# Mutating a minibinder against a restriction endonuclease

The starting design is a 92-residue minibinder that rests two helices against the C-terminal helix and nearby loops of a restriction endonuclease. All structures and binding outcomes here come from computation, not measurement.

Target: MKNSFLKAISKTFRAYNTYGARSNKKLIPIHKWFADVIENKLGKGYVVRSLGKDGEFKLDGKYYPKTLDISILKNQKIIVTISFKFVTSNYKQNSNNYFENLLGETANIRRVNVGFAHFLVLRAHTPYYDKNKGSLRGKEKKIEILNENDLVKYVKLFNDLDFPHKPEVLGMAIIDFDKRGRAYFENLKNLGLTEETKNILENQLSIENFIGKVIALCKLKS

Starting binder: DEFEEFKLFEILAQKLQDAIFAVKNGIMDKDFVKEIEKALKNFLDYPELKDYVKTLSSALKEYSKDSKKQKKKVLKALSEFYKELQSILKSN

Modelled complex:
Amino acid sequence: MKNSFLKAISKTFRAYNTYGARSNKKLIPIHKWFADVIENKLGKGYVVRSLGKDGEFKLDGKYYPKTLDISILKNQKIIVTISFKFVTSNYKQNSNNYFENLLGETANIRRVNVGFAHFLVLRAHTPYYDKNKGSLRGKEKKIEILNENDLVKYVKLFNDLDFPHKPEVLGMAIIDFDKRGRAYFENLKNLGLTEETKNILENQLSIENFIGKVIALCKLKS
Amino acid sequence: DEFEEFKLFEILAQKLQDAIFAVKNGIMDKDFVKEIEKALKNFLDYPELKDYVKTLSSALKEYSKDSKKQKKKVLKALSEFYKELQSILKSN
């Protein structure tokens, strides 16, 4: 599972340069990967929809309609969705906005009795581009390194009560890329994290644990 | 698959903890009761959980009829099942 996930992330990252400002097509490799893995594990009676697999599902949420990244259906009724986020640059600048958007999206979906799972991919070494200087890509970039302060809000969310703001299943991968553009899991010892944060990332938020919990959630909502 | 069963127990424990909070604070609605009742059907085949499932299912049915009178009974059933799940999860 880990190797095929990393291959899908590597393809998704390469597609970023192919499609440029066109956002959704670059996500097809990883959205299709989630959809295929989930459908294979659930078996008969389940249908999984995403880009690259029969198109996205549109849900009338509690507050506004939303097109969903990966949607799991049983008997033509949506039961669970997976929201996926891959942050390729400028994480520290935008991290609170990503977090606030997650809480709002979760509530909009959970309040219409659809299970909500969220998987976040971060880079250990994240490029920062200073748009205010009119920089060309790669010309004046800086490298930001993830630390405990960047992750603590997700640890707090994981430990929170299971109200509609909290994803029912949360996952996170901290990755980097080798010289050939291949994704690998960052050694968490390199990031100056607390033991609690490392343990949660390795044992509670891993891709294998995430998929297992999503499958369990689907069975319980069927 | 023991991994799959372990994940089922984890998600159920999470839902029971939420249900305990909801009942204590008077925010347990009918849709959440139905969600729990539906989920419980998946656990009747586990001999160690069977009696907990039956007790909680009965308490939830009575709670749906009269939440004010049945609050203490349903909280006891929820808490005992939650404790058993936590015991199983910690031993593995």
């Amino acid at each position: 599972m880990k190797n095929s996930f990393l291959k899908a992330i590597s393809k998704t990252f390469r597609a970023y340069n192919t499609y440029g400002a066109r956002s959704n097509k670059k996500l097809i490799p990883i959205h299709k990967w989630f959809a295929d893995v989930i459908e294979n594990k659930l078996g008969k009676g389940y249908v999984v929809r995403s880009l690259g697999k029969d198109g996205e599902f549109k849900l009338d949420g509690k507050y506004y309609p939303k097109t969903l990244d990966i949607s799991i259906l049983k008997n033509q009724k949506i039961i669970v969705t997976i929201s996926f986020k891959f942050v390729t640059s400028n994480y520290k600048q935008n991290s609170n906005n990503y977090f606030e958007n997650l809480l709002g999206e979760t509530a909009n979906i959970r309040r219409v009795n659809v299970g909500f799972a969220h998987f976040l991919v971060l880079r250990a070494h994240t490029p920062y581009y200073d748009k205010n200087k009119g920089s060309l890509r790669g010309k004046e970039k800086k490298i930001e390194i993830l630390n405990e302060n960047d992750l603590v809000k997700y640890v707090k969310l994981f430990n929170d009560l299971d109200f509609p703001h909290k994803p029912e299943v949360l996952g996170m991968a901290i990755i980097d890329f080798d010289k050939r553009g291949r994704a690998y899991f960052e050694n968490l010892k390199n990031l100056g994290l607390t033991e609690e944060t490392k343990n949660i990332l390795e044992n509670q938020l891993s891709i294998e644990n995430f998929i297992g919990k999503v499958i369990a959630l689907c069975k319980l909502k069927s | 698959d023991e991994f799959e069963e372990f994940k089922l127990f984890e998600i159920l424990a999470q839902k029971l903890q939420d249900a305990i909070f909801a009942v204590k604070n008077g925010i347990m609605d009918k849709d959440f009761v139905k969600e729990i009742e539906k989920a419980l059907k998946n656990f009747l085949d586990y001999p160690e959980l069977k009696d907990y499932v039956k007790t909680l299912s009965s308490a939830l049915k009575e709670y749906s009829k009269d939440s004010k009178k049945q609050k203490k009974k349903v909280l006891k059933a929820l808490s005992e099942f939650y404790k058993e799940l936590q015991s199983i999860l910690k031993s593995n």

The binder's first helix runs along target Gly212, Lys213, Ala216 and Leu220, then passes a charged patch of Arg110, Asp162 and Glu168 to reach Leu161 and Phe163. Its second helix gathers around target Leu220 and the end of that chain. Mutations are always in the binder, and each design is compared with the baseline, the best design so far.

Design 1. Leu8 to Val and Asn42 to Met give a predicted loss. Leu8, on the first helix, lay against target Ala216, Lys219 and Leu220, while Asn42 met Leu220 from the second. The variant has no reliable placement, so its contacts are unknown, but valine may be too short for that surface.

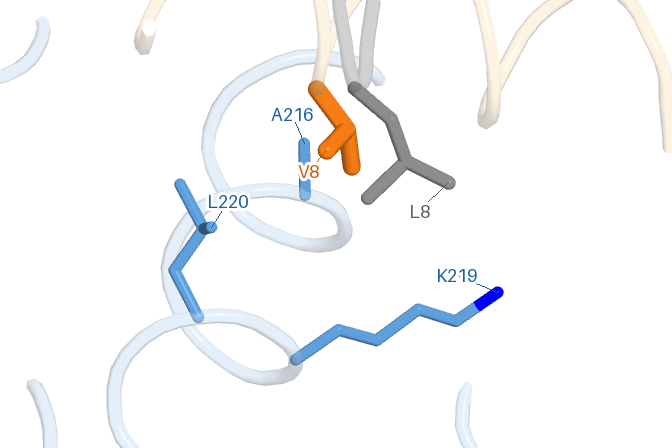
Leu8 to Val beside target Ala216, Lys219 and Leu220, with the old side chain gray, the new one orange and target residues blue. These views use one predicted model apiece and draw its polar contacts as dashes; the text follows the consensus of the predictions, so the two can differ.

Design 2. With Gln14 to His, Asp18 to Ile and Ala39 to Ile, computed binding goes down. Gln14 hydrogen-bonded to target Asp162 and the Glu168 backbone, Asp18 sat against Asp162, and Ala39 touched Leu220. The new arrangement is uncertain; disrupted hydrogen bonds or crowding at position 39 could be responsible.

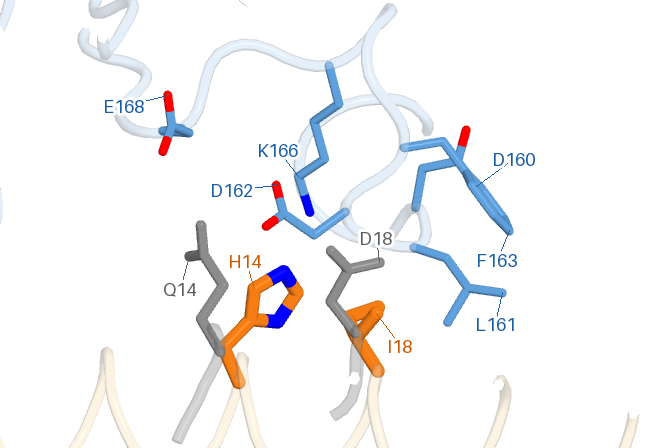
Asp18 to Ile and Gln14 to His near target Asp162, Phe163 and Glu168.

Design 3. Phe3 to Trp, Lys7 to Ile and Phe21 to Met, all on the first helix, are expected to reduce affinity. Phe3 only grazed the target, Lys7 hydrogen-bonded to its Asn209, and Phe21 covered its Leu161 and Phe163. No dependable pose emerges, though methionine may be a poor substitute for that flat ring.

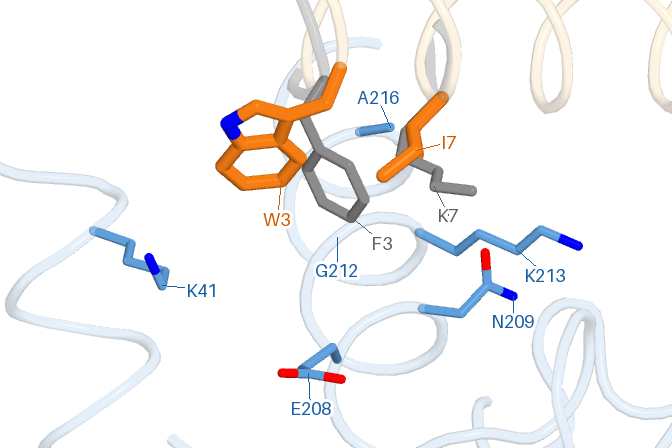
Lys7 to Ile and Phe3 to Trp, overlaid on the earlier pose near target Glu208, Asn209 and Gly212.

Design 4. Glu4 to Lys, Lys15 to His and Asp18 to Met bring a predicted loss. Glu4 formed a salt bridge with target Lys219, and Lys15 paired with Asp162 and Glu168. The variant cannot be placed with confidence. Giving up those attractions plausibly outweighs ending Asp18's repulsion from Asp162.

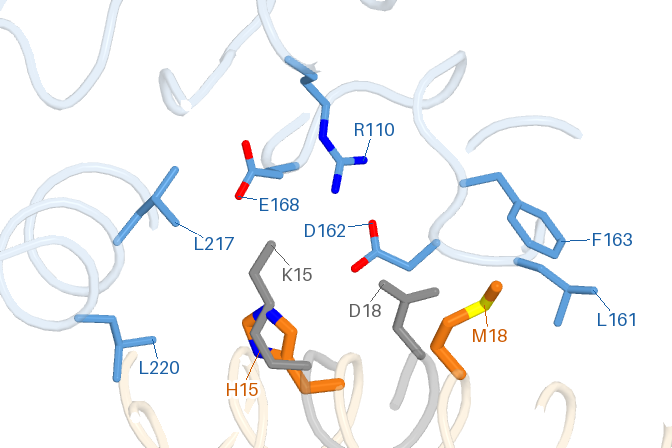
Asp18 to Met and Lys15 to His near target Arg110, Asp162 and Glu168.

Design 5. Lys7 to Met and Phe32 to Met produce a large predicted gain. Position 7 trades its hydrogen bond to target Asn209 for packing on Lys213, while staying against Gly212. An uncharged, flexible chain probably suits the lysine's hydrocarbon stem, and binder Glu10 now forms a salt bridge with that lysine. Position 32, on the second helix, makes no lasting contact either way, but could matter indirectly. This becomes the baseline.

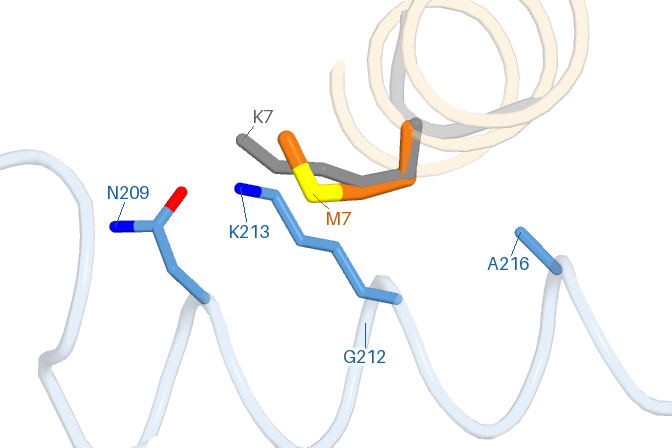
Lys7 to Met beside target Asn209, Gly212 and Lys213.

Design 6. Computed binding falls sharply with Leu8 to Lys, Gln14 to Asn and Lys15 to Ala. No trustworthy pose remains, and each mutation has a possible cost. Lysine brings charge to Leu8's spot by target Ala216 and Lys219, asparagine may not reach the Glu168 backbone, and alanine cannot make Lys15's salt bridges.

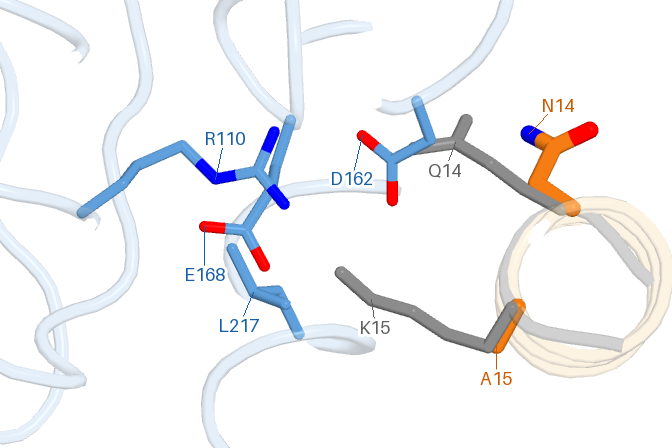
Gln14 to Asn and Lys15 to Ala, overlaid on the earlier pose near target Arg110, Asp162 and Glu168.

Design 7. Glu4 to Tyr, Phe21 to Val and Phe43 to Gln are expected to reduce affinity greatly. Glu4 only brushed target Lys219 in this baseline, but Phe21 rested on Leu161 and Phe163, and Phe43, from the second helix, on Leu220. The variant's position is unresolved; removing both rings likely weakens two separate hydrophobic patches.

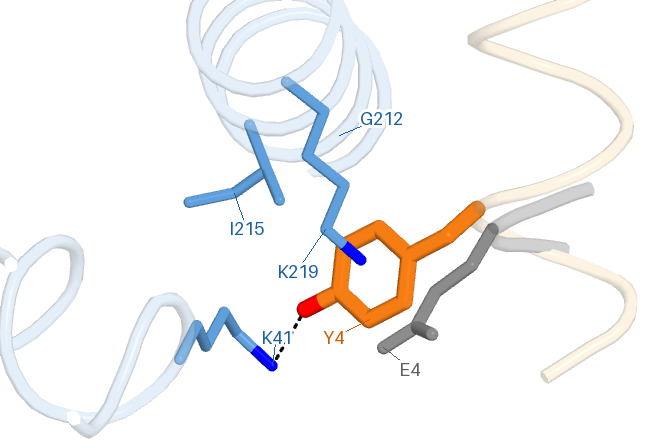
Glu4 to Tyr near target Gly212, Ile215 and Lys219.

Design 8. Glu4 to Gln, Ile11 to Val and Leu12 to Ala yield a predicted gain. Gln4 hydrogen-bonds to the target's Gly212 backbone and lies against Ile215. Its amide can donate a hydrogen bond where glutamate cannot, which may explain the gain, although it is not tested alone. Val11 keeps target Lys213, Ala216 and Leu220 but loses Leu217, and position 12 still just skims Leu220. Binder Phe3 picks up target Glu208, while Glu10's salt bridge disappears. All three mutations carry forward.

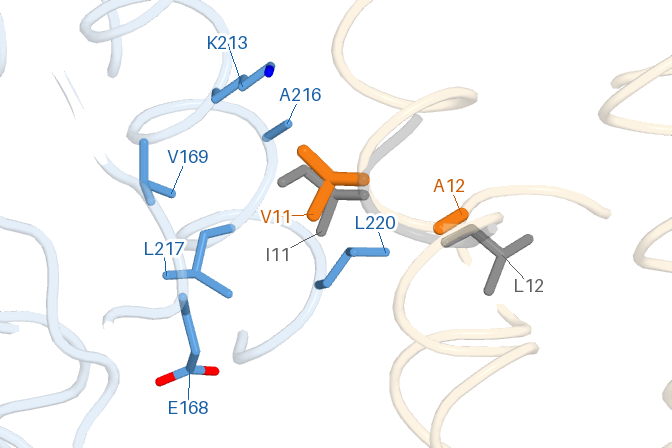
Ile11 to Val and Leu12 to Ala near target Lys213, Ala216, Leu217 and Leu220.

Design 9. Leu8 to Lys and Asn42 to Thr cause a large predicted loss. Leu8 covered target Ala216 and Leu220, and in this baseline Asn42 hydrogen-bonds to the Lys219 backbone. With no convincing pose to inspect, the likely costs are a charge on a nonpolar surface and a threonine too short for that bond.

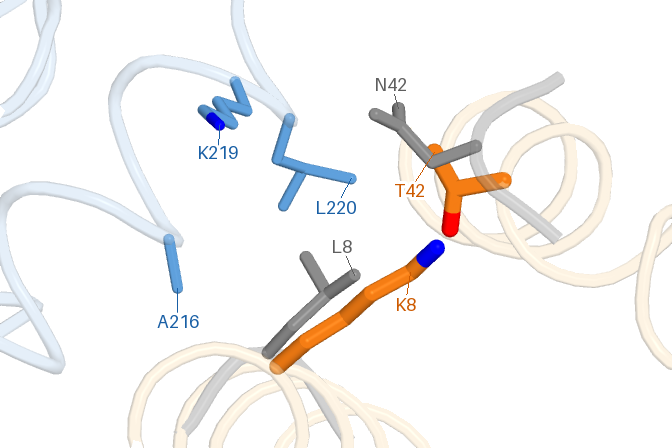
Leu8 to Lys and Asn42 to Thr near target Ala216, Lys219 and Leu220.

Design 10. Glu35 to Gln and Lys38 to Ile, both on the second helix, are expected to enhance affinity. Glu35 had no stable partner, whereas Gln35 hydrogen-bonds to target Asn113. Ile38 sits against Ser222, as the lysine did. Neutral side chains may be easier to shield from water at this edge, and both join the baseline.

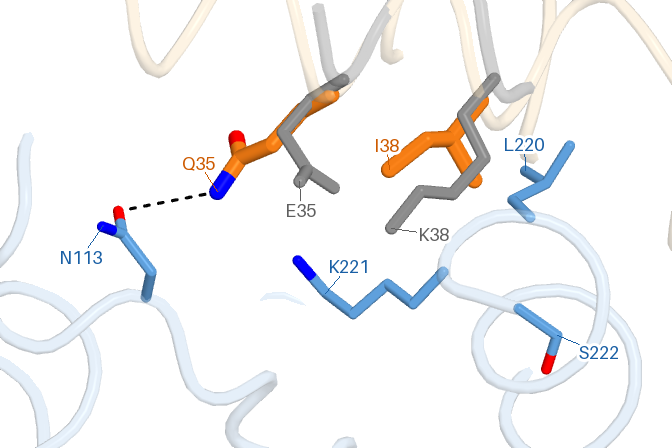
Lys38 to Ile and Glu35 to Gln near target Asn113 and Ser222.

Design 11. Lys15 to Glu, Asn42 to Asp and Phe43 to Met send computed binding far down. The pose becomes unreliable, but the chemistry suggests reasons. Glu15 would repel Lys15's former partner, target Glu168, even with Arg110 nearby. Asp42 cannot donate a hydrogen bond to the Lys219 backbone, and Met43 removes a ring from Leu220.

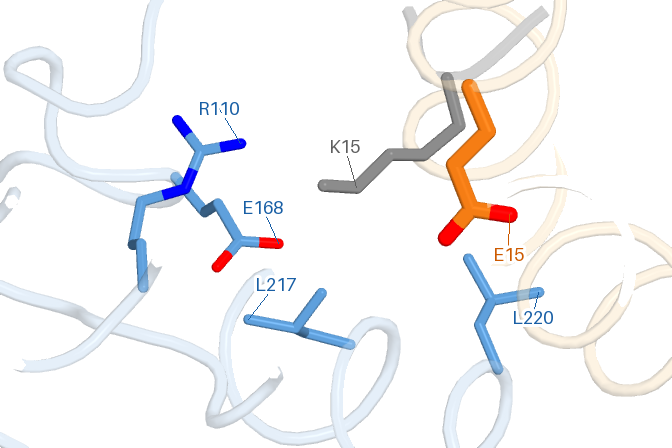
Lys15 to Glu, overlaid on the earlier pose near target Arg110 and Glu168.

Design 12. Ala12 to Phe and Leu44 to Val leave computed binding about the same. Ala12 touches target Leu220 in this baseline, and the larger ring finds no further partner. Position 44, on the second helix, has no consistent contact before or after. Both sites seem tolerant, and the baseline stays.

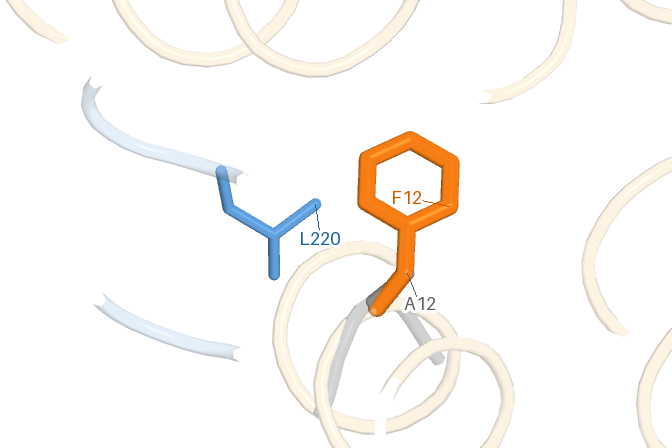
Ala12 to Phe beside target Leu220.

Design 13. Gln4 to Arg, Asp18 to Glu and Ile38 to Thr lead to a large predicted loss. Arg4 gives up the contacts with target Gly212 and Ile215 and sits near the target's like-charged Lys41, a plausible cause. Glu18 gains a salt bridge with Arg110 but remains beside acidic Asp162, and Thr38 still meets Ser222. The new salt bridge is not enough to rescue the combination.

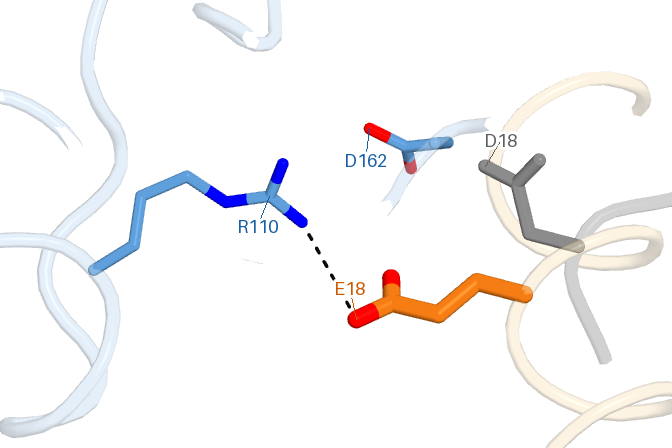
Asp18 to Glu near target Arg110 and Asp162.

Design 14. Phe21 to Val with Phe43 to Leu is expected to reduce affinity substantially. Val21 no longer holds target Leu161 and Phe163, while Leu43 still reaches Leu220. That points toward position 21, although leucine may also fit less well than the ring it replaces.

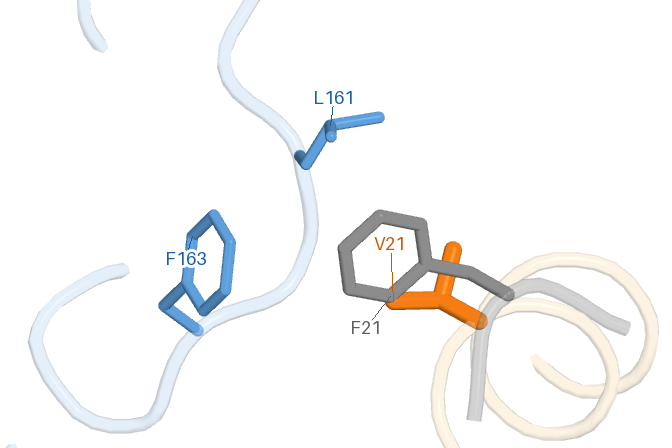
Phe21 to Val beside target Leu161 and Phe163.

Design 15. Computed binding drops steeply with Met7 to Asp, Leu8 to Val and Phe21 to Tyr. Asp7 lets go of target Gly212 and Lys213, Val8 keeps Leu220 but loses Ala216, and Tyr21 keeps Leu161 but loses Phe163. The binder shifts, and Gln4's contacts vanish too. Shorter side chains at 7 and 8 may leave the first helix poorly seated.

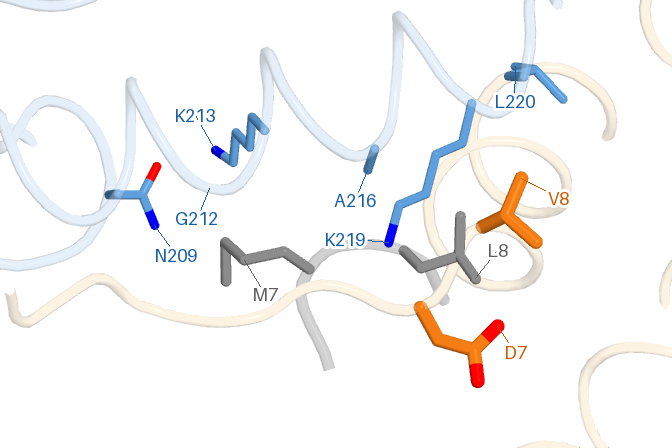
Leu8 to Val and Met7 to Asp near target Gly212, Lys213, Ala216 and Leu220.

Design 16. Phe21 to Tyr and Phe43 to Trp result in a predicted loss. Tyr21 retains target Leu161 and Phe163, Trp43 retains Leu220, and binder Asp31 even gains a hydrogen bond to target Asn113. The contacts do not explain this outcome.

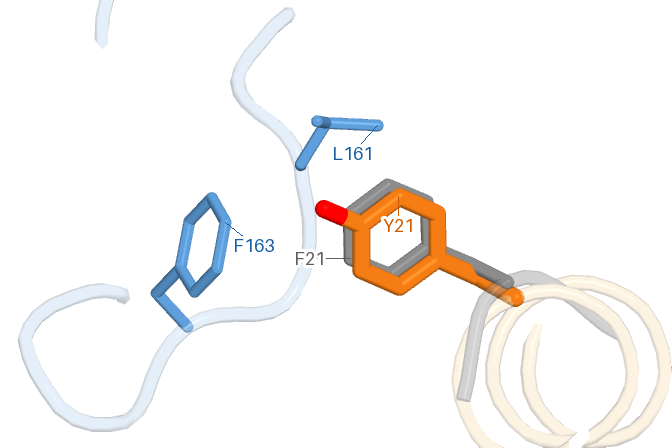
Phe21 to Tyr beside target Leu161 and Phe163.

The best overall is design 10, with a confidently modelled interface and a large predicted gain over the start. It carries Glu4 to Gln, Lys7 to Met, Ile11 to Val, Leu12 to Ala, Phe32 to Met, Glu35 to Gln and Lys38 to Ile.

Final binder: DEFQEFMLFEVAAQKLQDAIFAVKNGIMDKDMVKQIEIALKNFLDYPELKDYVKTLSSALKEYSKDSKKQKKKVLKALSEFYKELQSILKSN

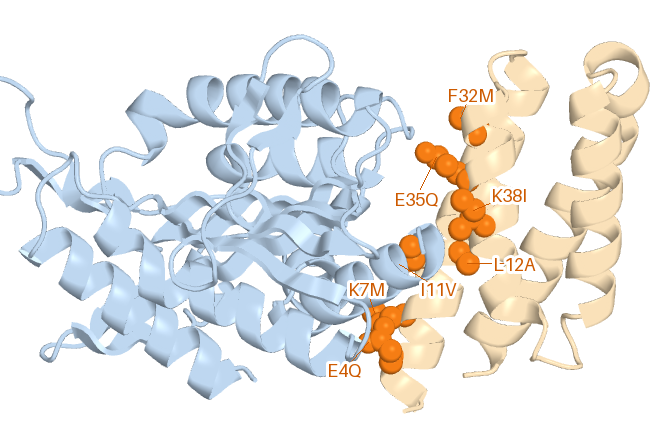
The final complex, with the target pale blue, the binder pale orange and side chains that differ from the start as orange spheres.

What does this target want? Mutations always came in groups, so preferences at single positions are inferences. The predictions favor nonpolar side chains along the target's last helix: binder Met7 over Gly212 and Lys213, Leu8 and Val11 over Ala216 and Leu220, and Phe43 on Leu220. They also favor Phe21 on the target's Leu161 and Phe163 loop.

Around this core, the predictions favor neutral amides: binder Gln4 for the Gly212 backbone, Gln35 for Asn113 and Asn42 for the Lys219 backbone. A positive Lys15 suits target Glu168, Ile38 fits beside Ser222, and position 12 accepts small or large nonpolar residues.

They disfavor positive charge at binder position 4, aspartate at 7, and a shorter or charged residue at 8. Every design that replaces Lys15, Asp18, Phe21, Asn42 or Phe43 shows a predicted loss, even when one aromatic ring is swapped for another.